Engineer: What surface does the binder cover on this archaeal EVE domain-containing protein?

The target sequence is MSEDQNYGYILRLSTEDWRDQVYELKKYYSGVMRGWKRETPILLAMKTDAGDSFIGYGVVGKVEHLWELPPEEEAYCRENNWKCALTFKALNRFERPYPIKESLLAEDPRKGSFLHAARLTEDQVDAILDAAEEYQEKTENP

The starting 69-residue minibinder is NKLKHPKLLSLPAVIQLAEEDPDFDEEEKREWIEILEAMAAENGGTVTLLQWMKANKAFRREVRARRAQ

This is the structural model for those sequences.
């Protein structure tokens, strides 16, 4: 049996409406297939007034391919060329968006749209989330 | 516009997640719930999502290791 590493992924949000949908439904419809698995950490990123930023994170609780979705939801996905739905079992939104340029990914060669569905190692996920939570606790640098 | 601390998960909420987990048998659920209860007791009845994620990852790794023995 395969022993999977505990990878995480960045998923981008293009608009505030899509952000609001994700947080309201706890569901992300993906047009990209990555062999999505339950228990995968997802870092959500979008452009904000603070620049390109991590705005929250969650853990995947369910992955549904088109044929597993209710008919109306399947049709919605087909209309938008989405391949699957990721439902979060836990989801958090940061009060203060954490700029990607202030993270360990500041010098990462994957920029902008290349960060969408980008894989992160377990250590990268842990380090980014630790730093993002510290960023929430500090409103200004001393 | 006040900045807020990280989201806190209540003990009942994380227990519900454990009860619903499709990967664990009943003994593993009981063990996981005991871990969650201990974490919450150290944090005044709650845990942060980040604390939960790290503990969840560690526990799942331990369960997989036991099953591989």
């Amino acid at each position: 049996m395969s022993e999977d590493q505990n990878y995480g992924y960045i998923l981008r949000l293009s608009t505030e409406d899509w952000r609001d949908q994700v947080y309201e439904l706890k569901k992300y419809y993906s047009g990209v297939m990555r062999g999505w698995k339950r228990e995968t950490p997802i870092l959500l990123a979008m452009k904000t007034d603070a620049g390109d930023s991590f705005i929250g994170y969650g853990v995947v609780g369910k992955v549904e391919h088109l044929w597993e979705l209710p008919p109306e939801e399947e049709a919605y996905c087909r209309e938008n060329n989405w391949k699957c739905a990721l439902t979060f079992k836990a989801l958090n939104r940061f009060e203060r968006p954490y700029p990607i340029k202030e993270s360990l990914l500041a010098e990462d060669p994957r920029k902008g749209s290349f960060l969408h569905a980008a894989r992160l190692t377990e250590d990268q996920v842990d380090a980014i989330l630790d730093a993002a939570e510290e960023y929430q606790e500090k409103t200004e640098n001393p | 516009n006040k900045l807020k601390h990280p989201k806190l998960l209540s003990l009942p909420a994380v227990i519900q997640l454990a009860e619903e987990d499709p990967d664990f048998d009943e003994e593993e659920k009981r063990e996981w719930i005991e871990i969650l209860e201990a974490m919450a007791a150290e944090n005044g009845g709650t845990v942060t999502l980040l604390q939960w994620m790290k503990a969840n990852k560690a526990f799942r790794r331990e369960v997989r290791a036991r099953r591989a023995q």

Analyst: It covers a patch of strands and a neighbouring acidic helix. The target's Y57, V59, A90, L91 and L129 offer nonpolar surface, bordered by R38, E39 and K89 and by the helix's E122, D126, D130 and E133. The binder's third helix makes most of the contacts, joined by its first helix and loops. Every structure and outcome here is a computational estimate, not a measurement.

Engineer: What does M53→Q/K57→Y do to the binder?

Analyst: The mutant scores far below the starting design. In the parent, M53 rests against the target's Y57, V59 and L129, while K57 forms salt bridges with its E122 and D126. The mutant has no reliable placement. Added polarity on a nonpolar patch or the lost charge could each be responsible.

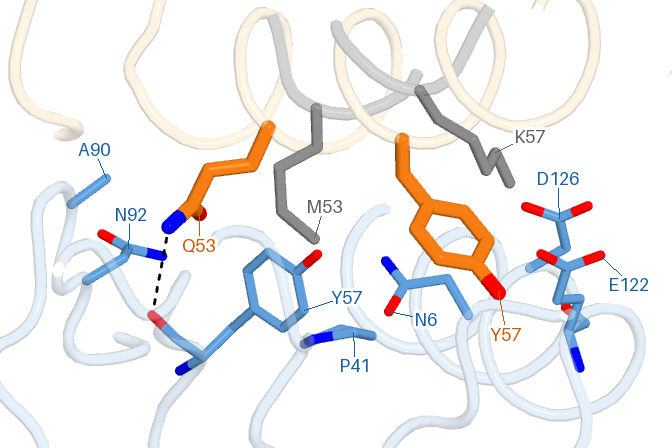
M53→Q/K57→Y near the target's Y57, E122 and D126, with old side chains gray, new ones orange and target residues blue. These views use one predicted model apiece and draw its polar contacts as dashes; the description keeps to bonds found in a majority of the models.

Engineer: And L49→A/K57→Q?

Analyst: Predicted affinity decreases sharply. The parent's L49 reaches the target's Y57, A90, L91 and N92, a span probably beyond alanine, and glutamine cannot keep K57's salt bridges. The mutant's pose is uncertain, and the two effects cannot be separated.

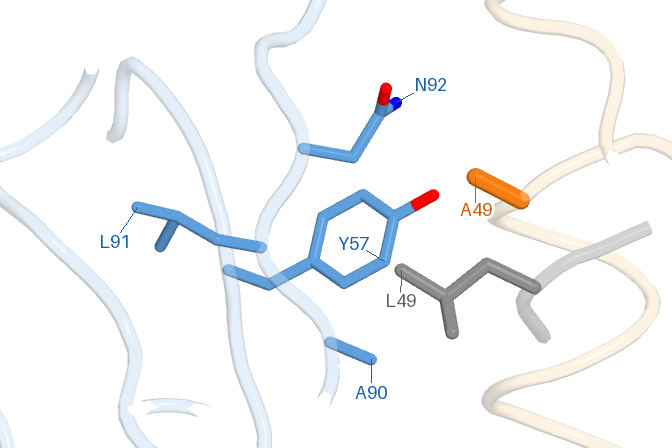
L49→A beside the target's Y57, A90, L91 and N92.

Engineer: How about K4→R/R60→Q?

Analyst: It is a much poorer predicted binder, without a dependable pose. K4 only grazes the target's E95, whereas R60 forms a salt bridge with its E39. Losing that bridge seems the likelier cause, though both residues change together.

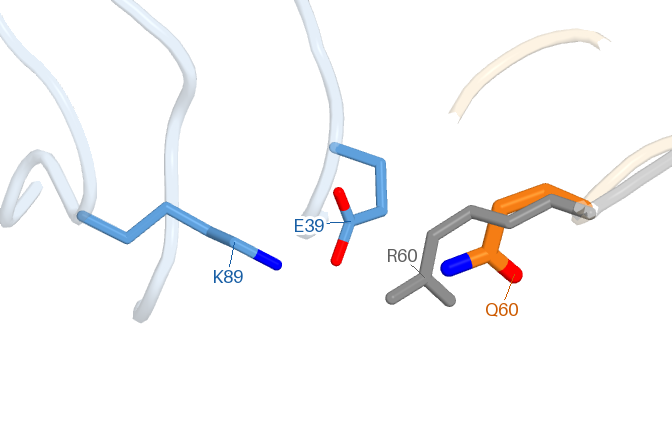
R60→Q beside the target's E39 and K89.

Engineer: What about P6→H, in the binder's N-terminal loop?

Analyst: Predicted affinity increases, and this mutant becomes the parent. Proline brushes the target's E133 and histidine has no stable contact, so the site itself offers no explanation. Elsewhere, the binder's H5 gains a hydrogen bond to target E95, P22 meets R38, and L50 meets D130. L49 loses the target's L91 and N92, and L50 its backbone hydrogen bond to Y57. Removing proline may let the binder settle differently.

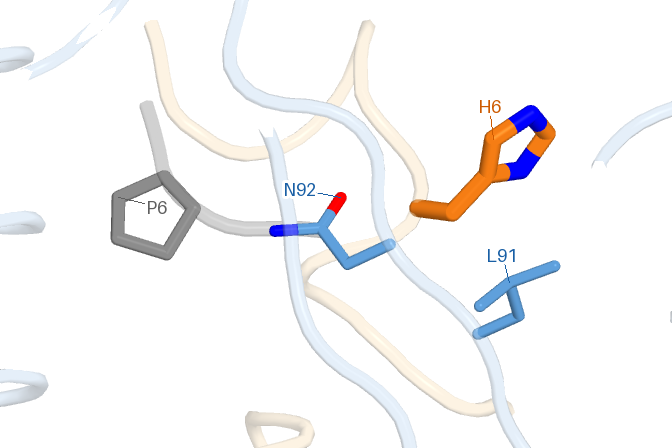
P6→H with the old binder laid onto the new pose, showing the target's L91 and N92.

Engineer: Does L50→I, in the third helix, change anything?

Analyst: It scores above the parent and is carried forward. Leucine touches the target's L129 and D130; isoleucine keeps L129 and trades D130 for Y57 and E133. Branching nearer the backbone may fit better between the target's strand and helix.

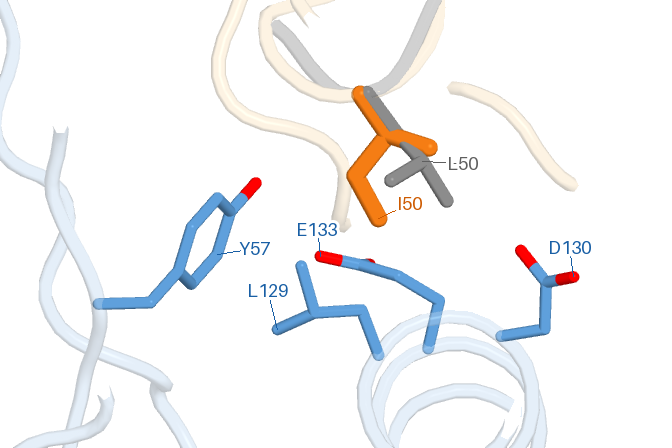
L50→I among the target's Y57, L129, D130 and E133.

Engineer: What happens with M53→T?

Analyst: It is expected to reduce affinity greatly. Methionine lies across the target's Y57, V59 and L129, and with threonine the binder has no trustworthy placement. This lone mutation suggests that the patch needs a long nonpolar side chain, which also fits the earlier glutamine mutant.

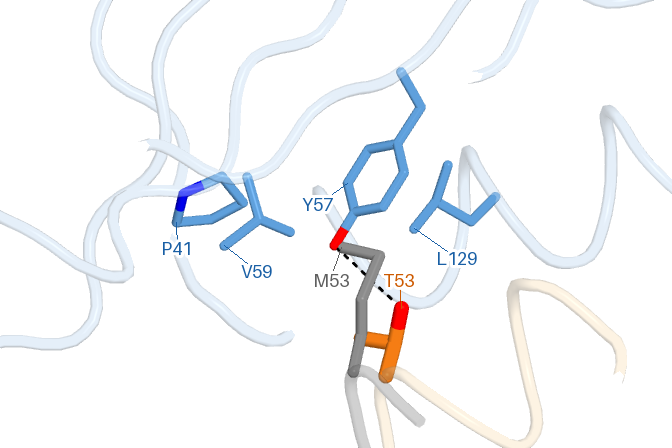
M53→T near the target's Y57, V59 and L129.

Engineer: And H6→F?

Analyst: The mutant scores far below the parent. By now the binder's H6 leans on the target's E133, while phenylalanine leaves the pose unresolved. A large, wholly nonpolar ring may be a poor neighbour for that acidic stretch.

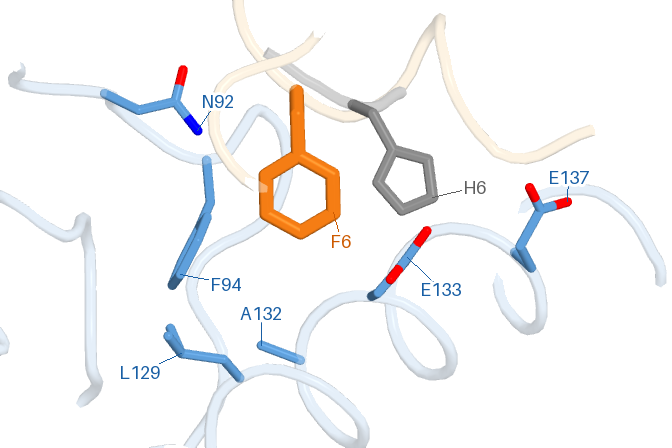
H6→F near the target's L129, E133 and E137.

Engineer: How does L17→Q/R60→E fare?

Analyst: Predicted affinity falls steeply. The parent's L17, in the first helix, lies along the target's K89, and R60 pairs with its E39. No reliable pose emerges for the mutant. Glutamate would presumably repel E39, but the loss of leucine may also contribute.

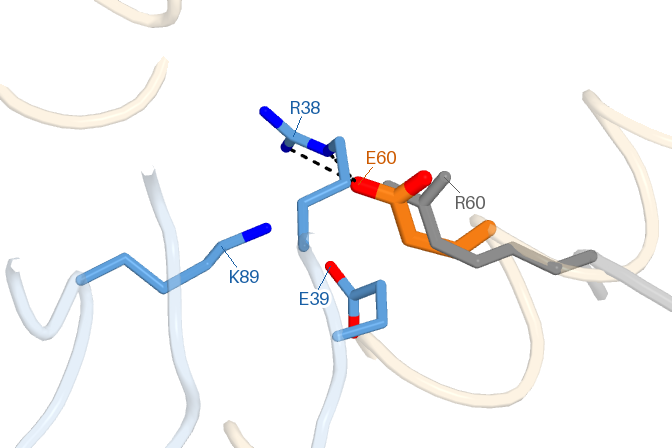
R60→E near the target's R38, E39 and K89.

Engineer: What comes of L49→M/K57→R?

Analyst: This is a better predicted binder, and both mutations pass into the parent. L49 touches the target's Y57 and A90; the longer, flexible methionine adds G58 and L91. Arginine keeps lysine's salt bridges to target E122 and D126. The new contacts point toward methionine, but the pair does not isolate it.

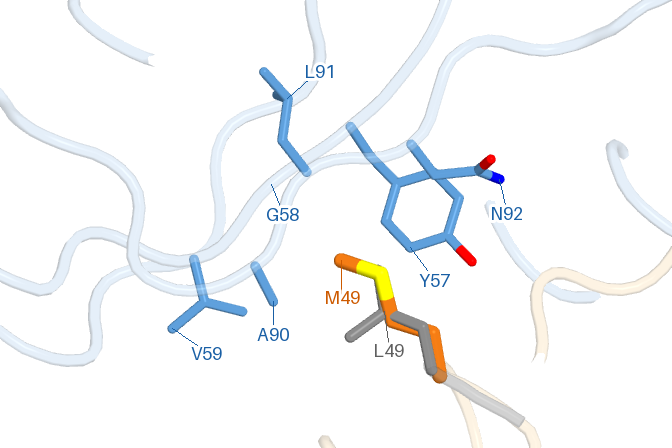
L49→M among the target's Y57, G58, A90 and L91.

Engineer: What about R60→Y alone?

Analyst: It scores far below the parent. Tyrosine still touches the target's E39 but forms no salt bridge, and the binder's L17 loses target K89. New contacts from M49 to the target's N92, W52 to A90 and the I50 backbone to Y57 do not compensate. Pairing with E39 apparently outweighs arginine's proximity to the like-charged K89.

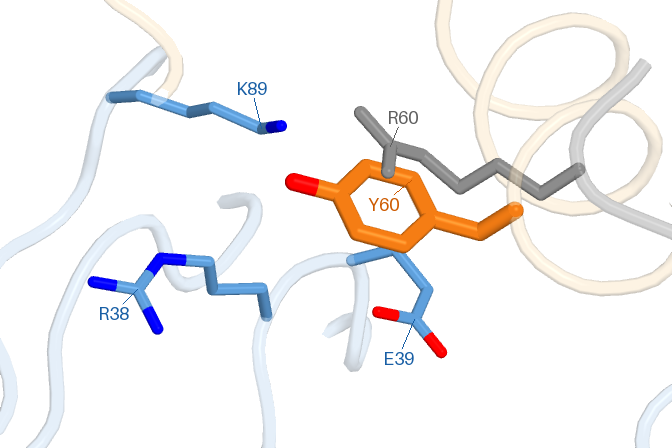
R60→Y beside the target's R38, E39 and K89.

Engineer: And K7→L/M49→L?

Analyst: A large decrease in affinity is predicted. Binder position 7 touches the target's N92 either way. Leucine at 49 keeps target Y57 and picks up N92, but gives up G58, A90 and L91. The binder's M53 also loses Y57 and H5 loses Q136, although I50 gains a backbone hydrogen bond to Y57. Thinner coverage of the strands is a plausible cause.

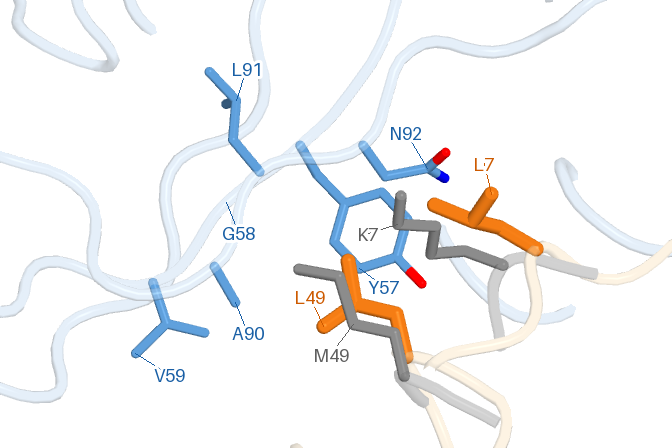
K7→L/M49→L near the target's Y57, G58, A90, L91 and N92.

Engineer: How does M49→T/I50→L compare?

Analyst: It is a poorer predicted binder. Threonine touches the target's Y57 and N92, abandoning G58, A90 and L91. Leucine keeps isoleucine's partners and adds a backbone hydrogen bond to Y57, while the binder's K7 backbone bonds to target N92 and W52 reaches A90. Those additions seem not to replace methionine's reach, though reversing L50→I may cost something too.

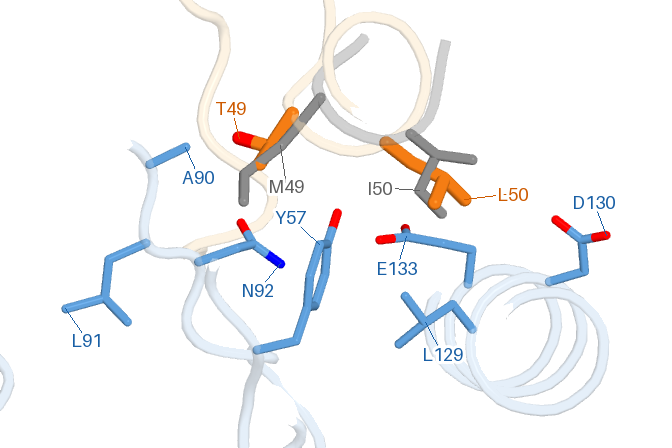
M49→T/I50→L near the target's Y57, A90, N92, L129 and E133.

Engineer: What does D23→R/R61→S do?

Analyst: Predicted affinity drops greatly, and the pose becomes uncertain. In the parent, the loop residue D23 forms a salt bridge with the target's R38, despite sitting near its E39, and R61 forms another with E122. The mutant removes both charge pairings and would put arginine near R38, so either mutation could be at fault.

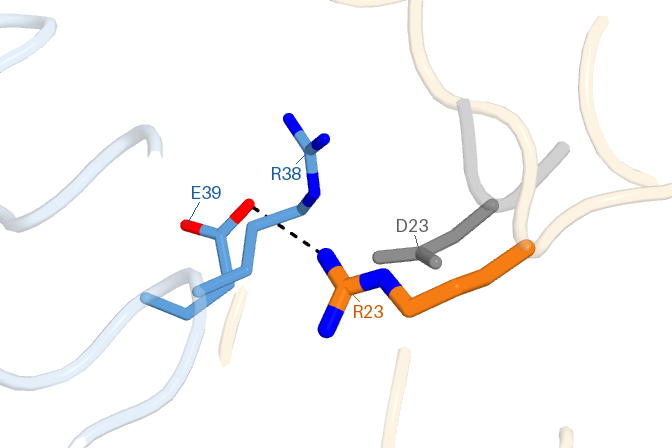
D23→R beside the target's R38 and E39.

Engineer: And N1→M/K54→N?

Analyst: This mutant scores below the parent. Binder position 1 makes no lasting contact in either form. K54 rests on the target's D126 and bridges to D130, whereas the short, neutral asparagine only skims D126. The binder's I50 also loses target E133. The missing charge is the likelier explanation.

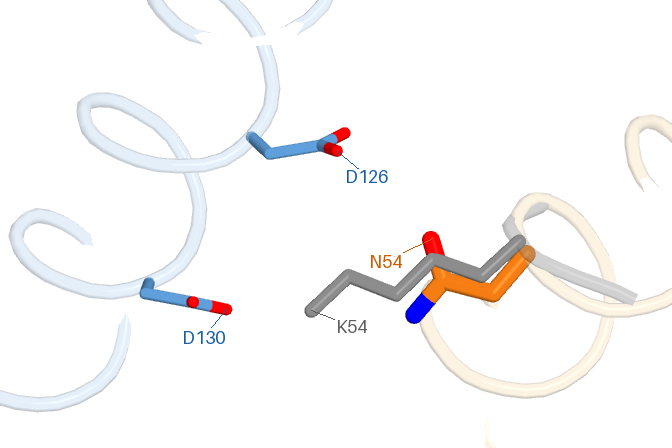
K54→N beside the target's D126 and D130.

Engineer: What about H6→K/L9→M?

Analyst: The pair is expected to enhance affinity, and it becomes the parent. Lysine keeps histidine's contact with the target's E133 but loses the hydrogen bond that H6 now makes to E137. In a binder strand, M9 just brushes target A90, where leucine has no regular contact. These contacts hardly explain the gain. Positive charge near the acidic helix may help, but neither mutation is isolated.

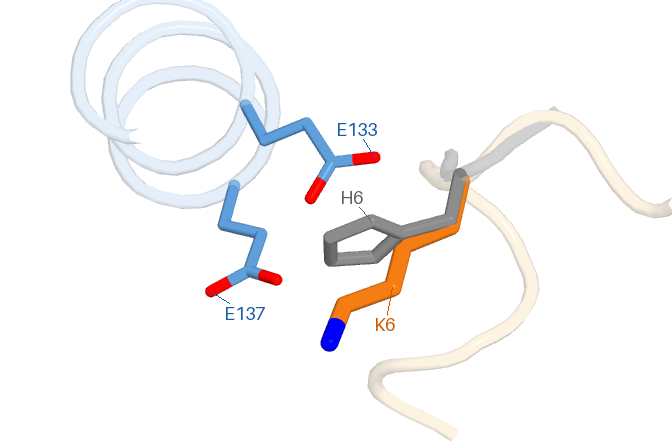
H6→K near the target's E133 and E137.

Engineer: How does K7→A/M49→L turn out?

Analyst: Predicted affinity decreases. Alanine still touches the target's N92, but leucine holds only Y57, losing G58, A90 and L91. The binder's R60 also comes near the like-charged target R38. This again suggests that methionine covers the strands better, although both leucine mutants also remove K7.

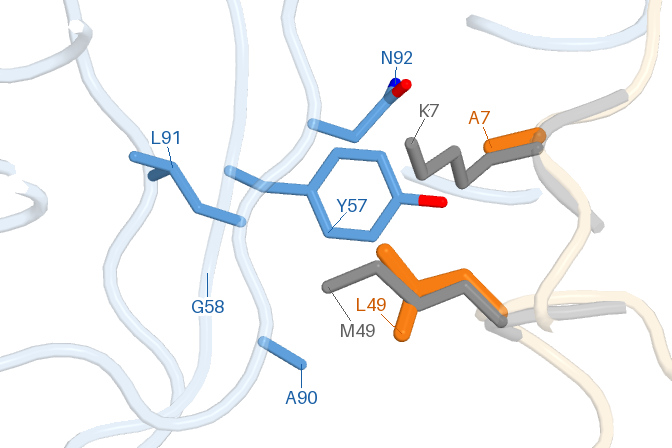
K7→A/M49→L near the target's Y57, G58, A90, L91 and N92.

Engineer: And R60→Y on the current parent?

Analyst: Once more it is a far poorer predicted binder. Tyrosine touches the target's E39 without the salt bridge, and L17 again loses target K89. The binder's D21 and D23 no longer crowd E39, and D23, M49 and W52 add contacts with the target's R38, N92 and A90 respectively. None of this appears to make up for the lost charge pair.

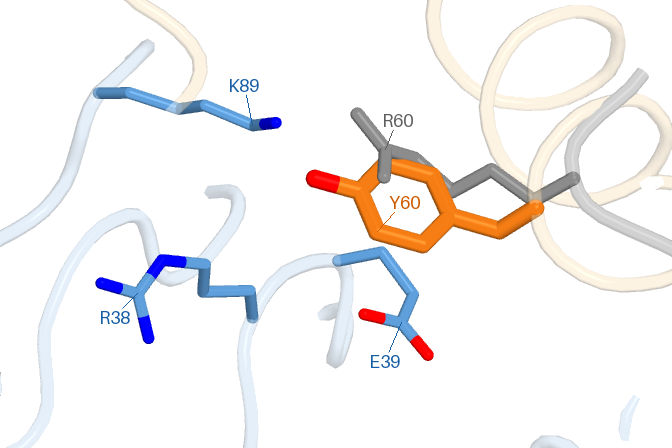
R60→Y on this parent, near the target's R38, E39 and K89.

Engineer: What does K54→R give?

Analyst: It scores about level with the parent, which stays in place. Arginine keeps the salt bridge to the target's D130 and adds a bridge and a backbone hydrogen bond to D126. Meanwhile, the binder's K6 loses target E133 and R60 nears R38. Either positive side chain seems sufficient here.

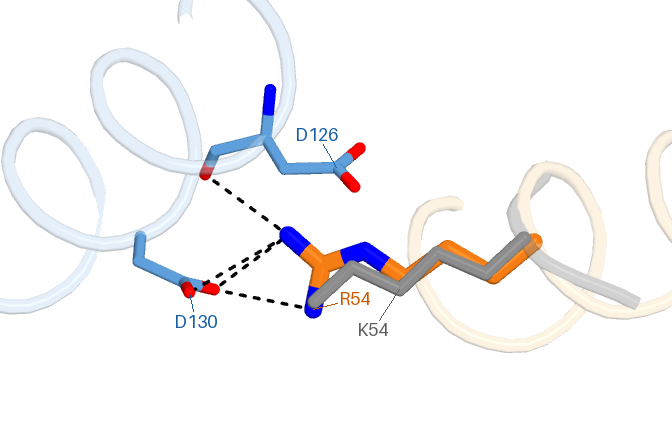
K54→R beside the target's D126 and D130.

Engineer: And I50→V/R61→K?

Analyst: Predicted affinity is essentially unchanged, so the parent is kept. Valine touches the target's Y57, L129 and E133 as isoleucine does, and lysine preserves the salt bridge to its E122. Retaining the branched shape and the positive charge appears to be enough.

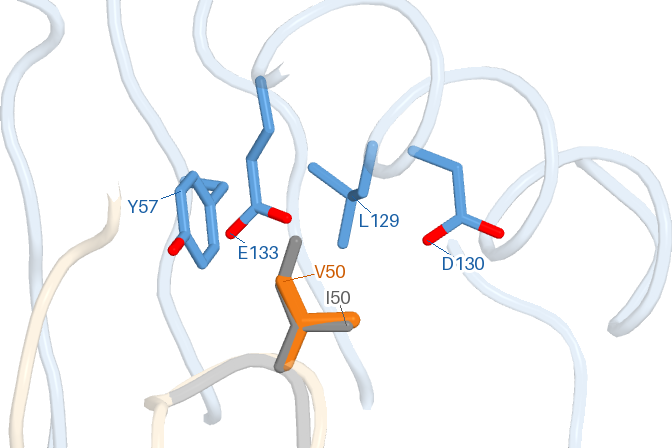
I50→V among the target's Y57, L129, D130 and E133.

Engineer: Which design comes out best overall?

Analyst: The one carrying P6→K/L9→M/L49→M/L50→I/K57→R, which scores far above the start and has a confidently predicted interface.

Its sequence is NKLKHKKLMSLPAVIQLAEEDPDFDEEEKREWIEILEAMAAENGGTVTMIQWMKANRAFRREVRARRAQ

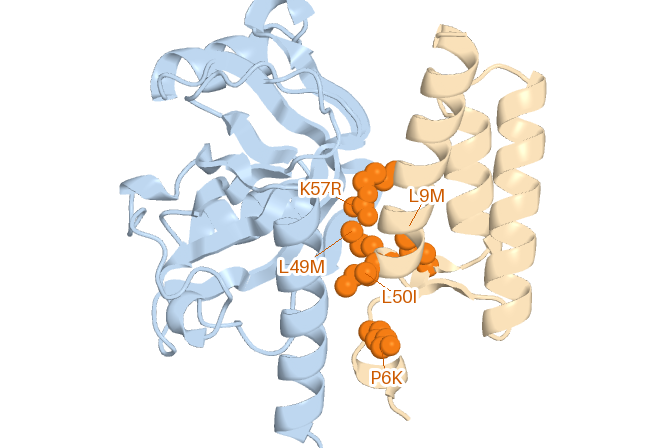
The whole final complex, with the target pale blue, the binder pale orange and side chains that differ from the start as orange spheres.

Engineer: So what does this target want from a binder?

Analyst: The predictions favor a nonpolar centre edged by matched charges. The binder's M53 spans the target's Y57, V59 and L129, and M49 extends over G58, A90 and L91. Isoleucine, or apparently valine, suits binder position 50, while W52 and L17 cover the target's K89.

Around that centre, they favor positive side chains at binder positions 54, 57 and 61, facing the target's D130, D126 and E122, and arginine at 60 against its E39. The binder's D23 pairs with target R38, and lysine or histidine suits position 6 near E133. Support for particular residues at 23, 49, 57 and 61 is less direct, since they only change alongside other mutations.

They disfavor short or polar replacements for the methionines, phenylalanine at binder position 6, and removing or reversing the paired charges, most clearly at R60. Extra hydrogen bonds alone do not signal a better predicted binder.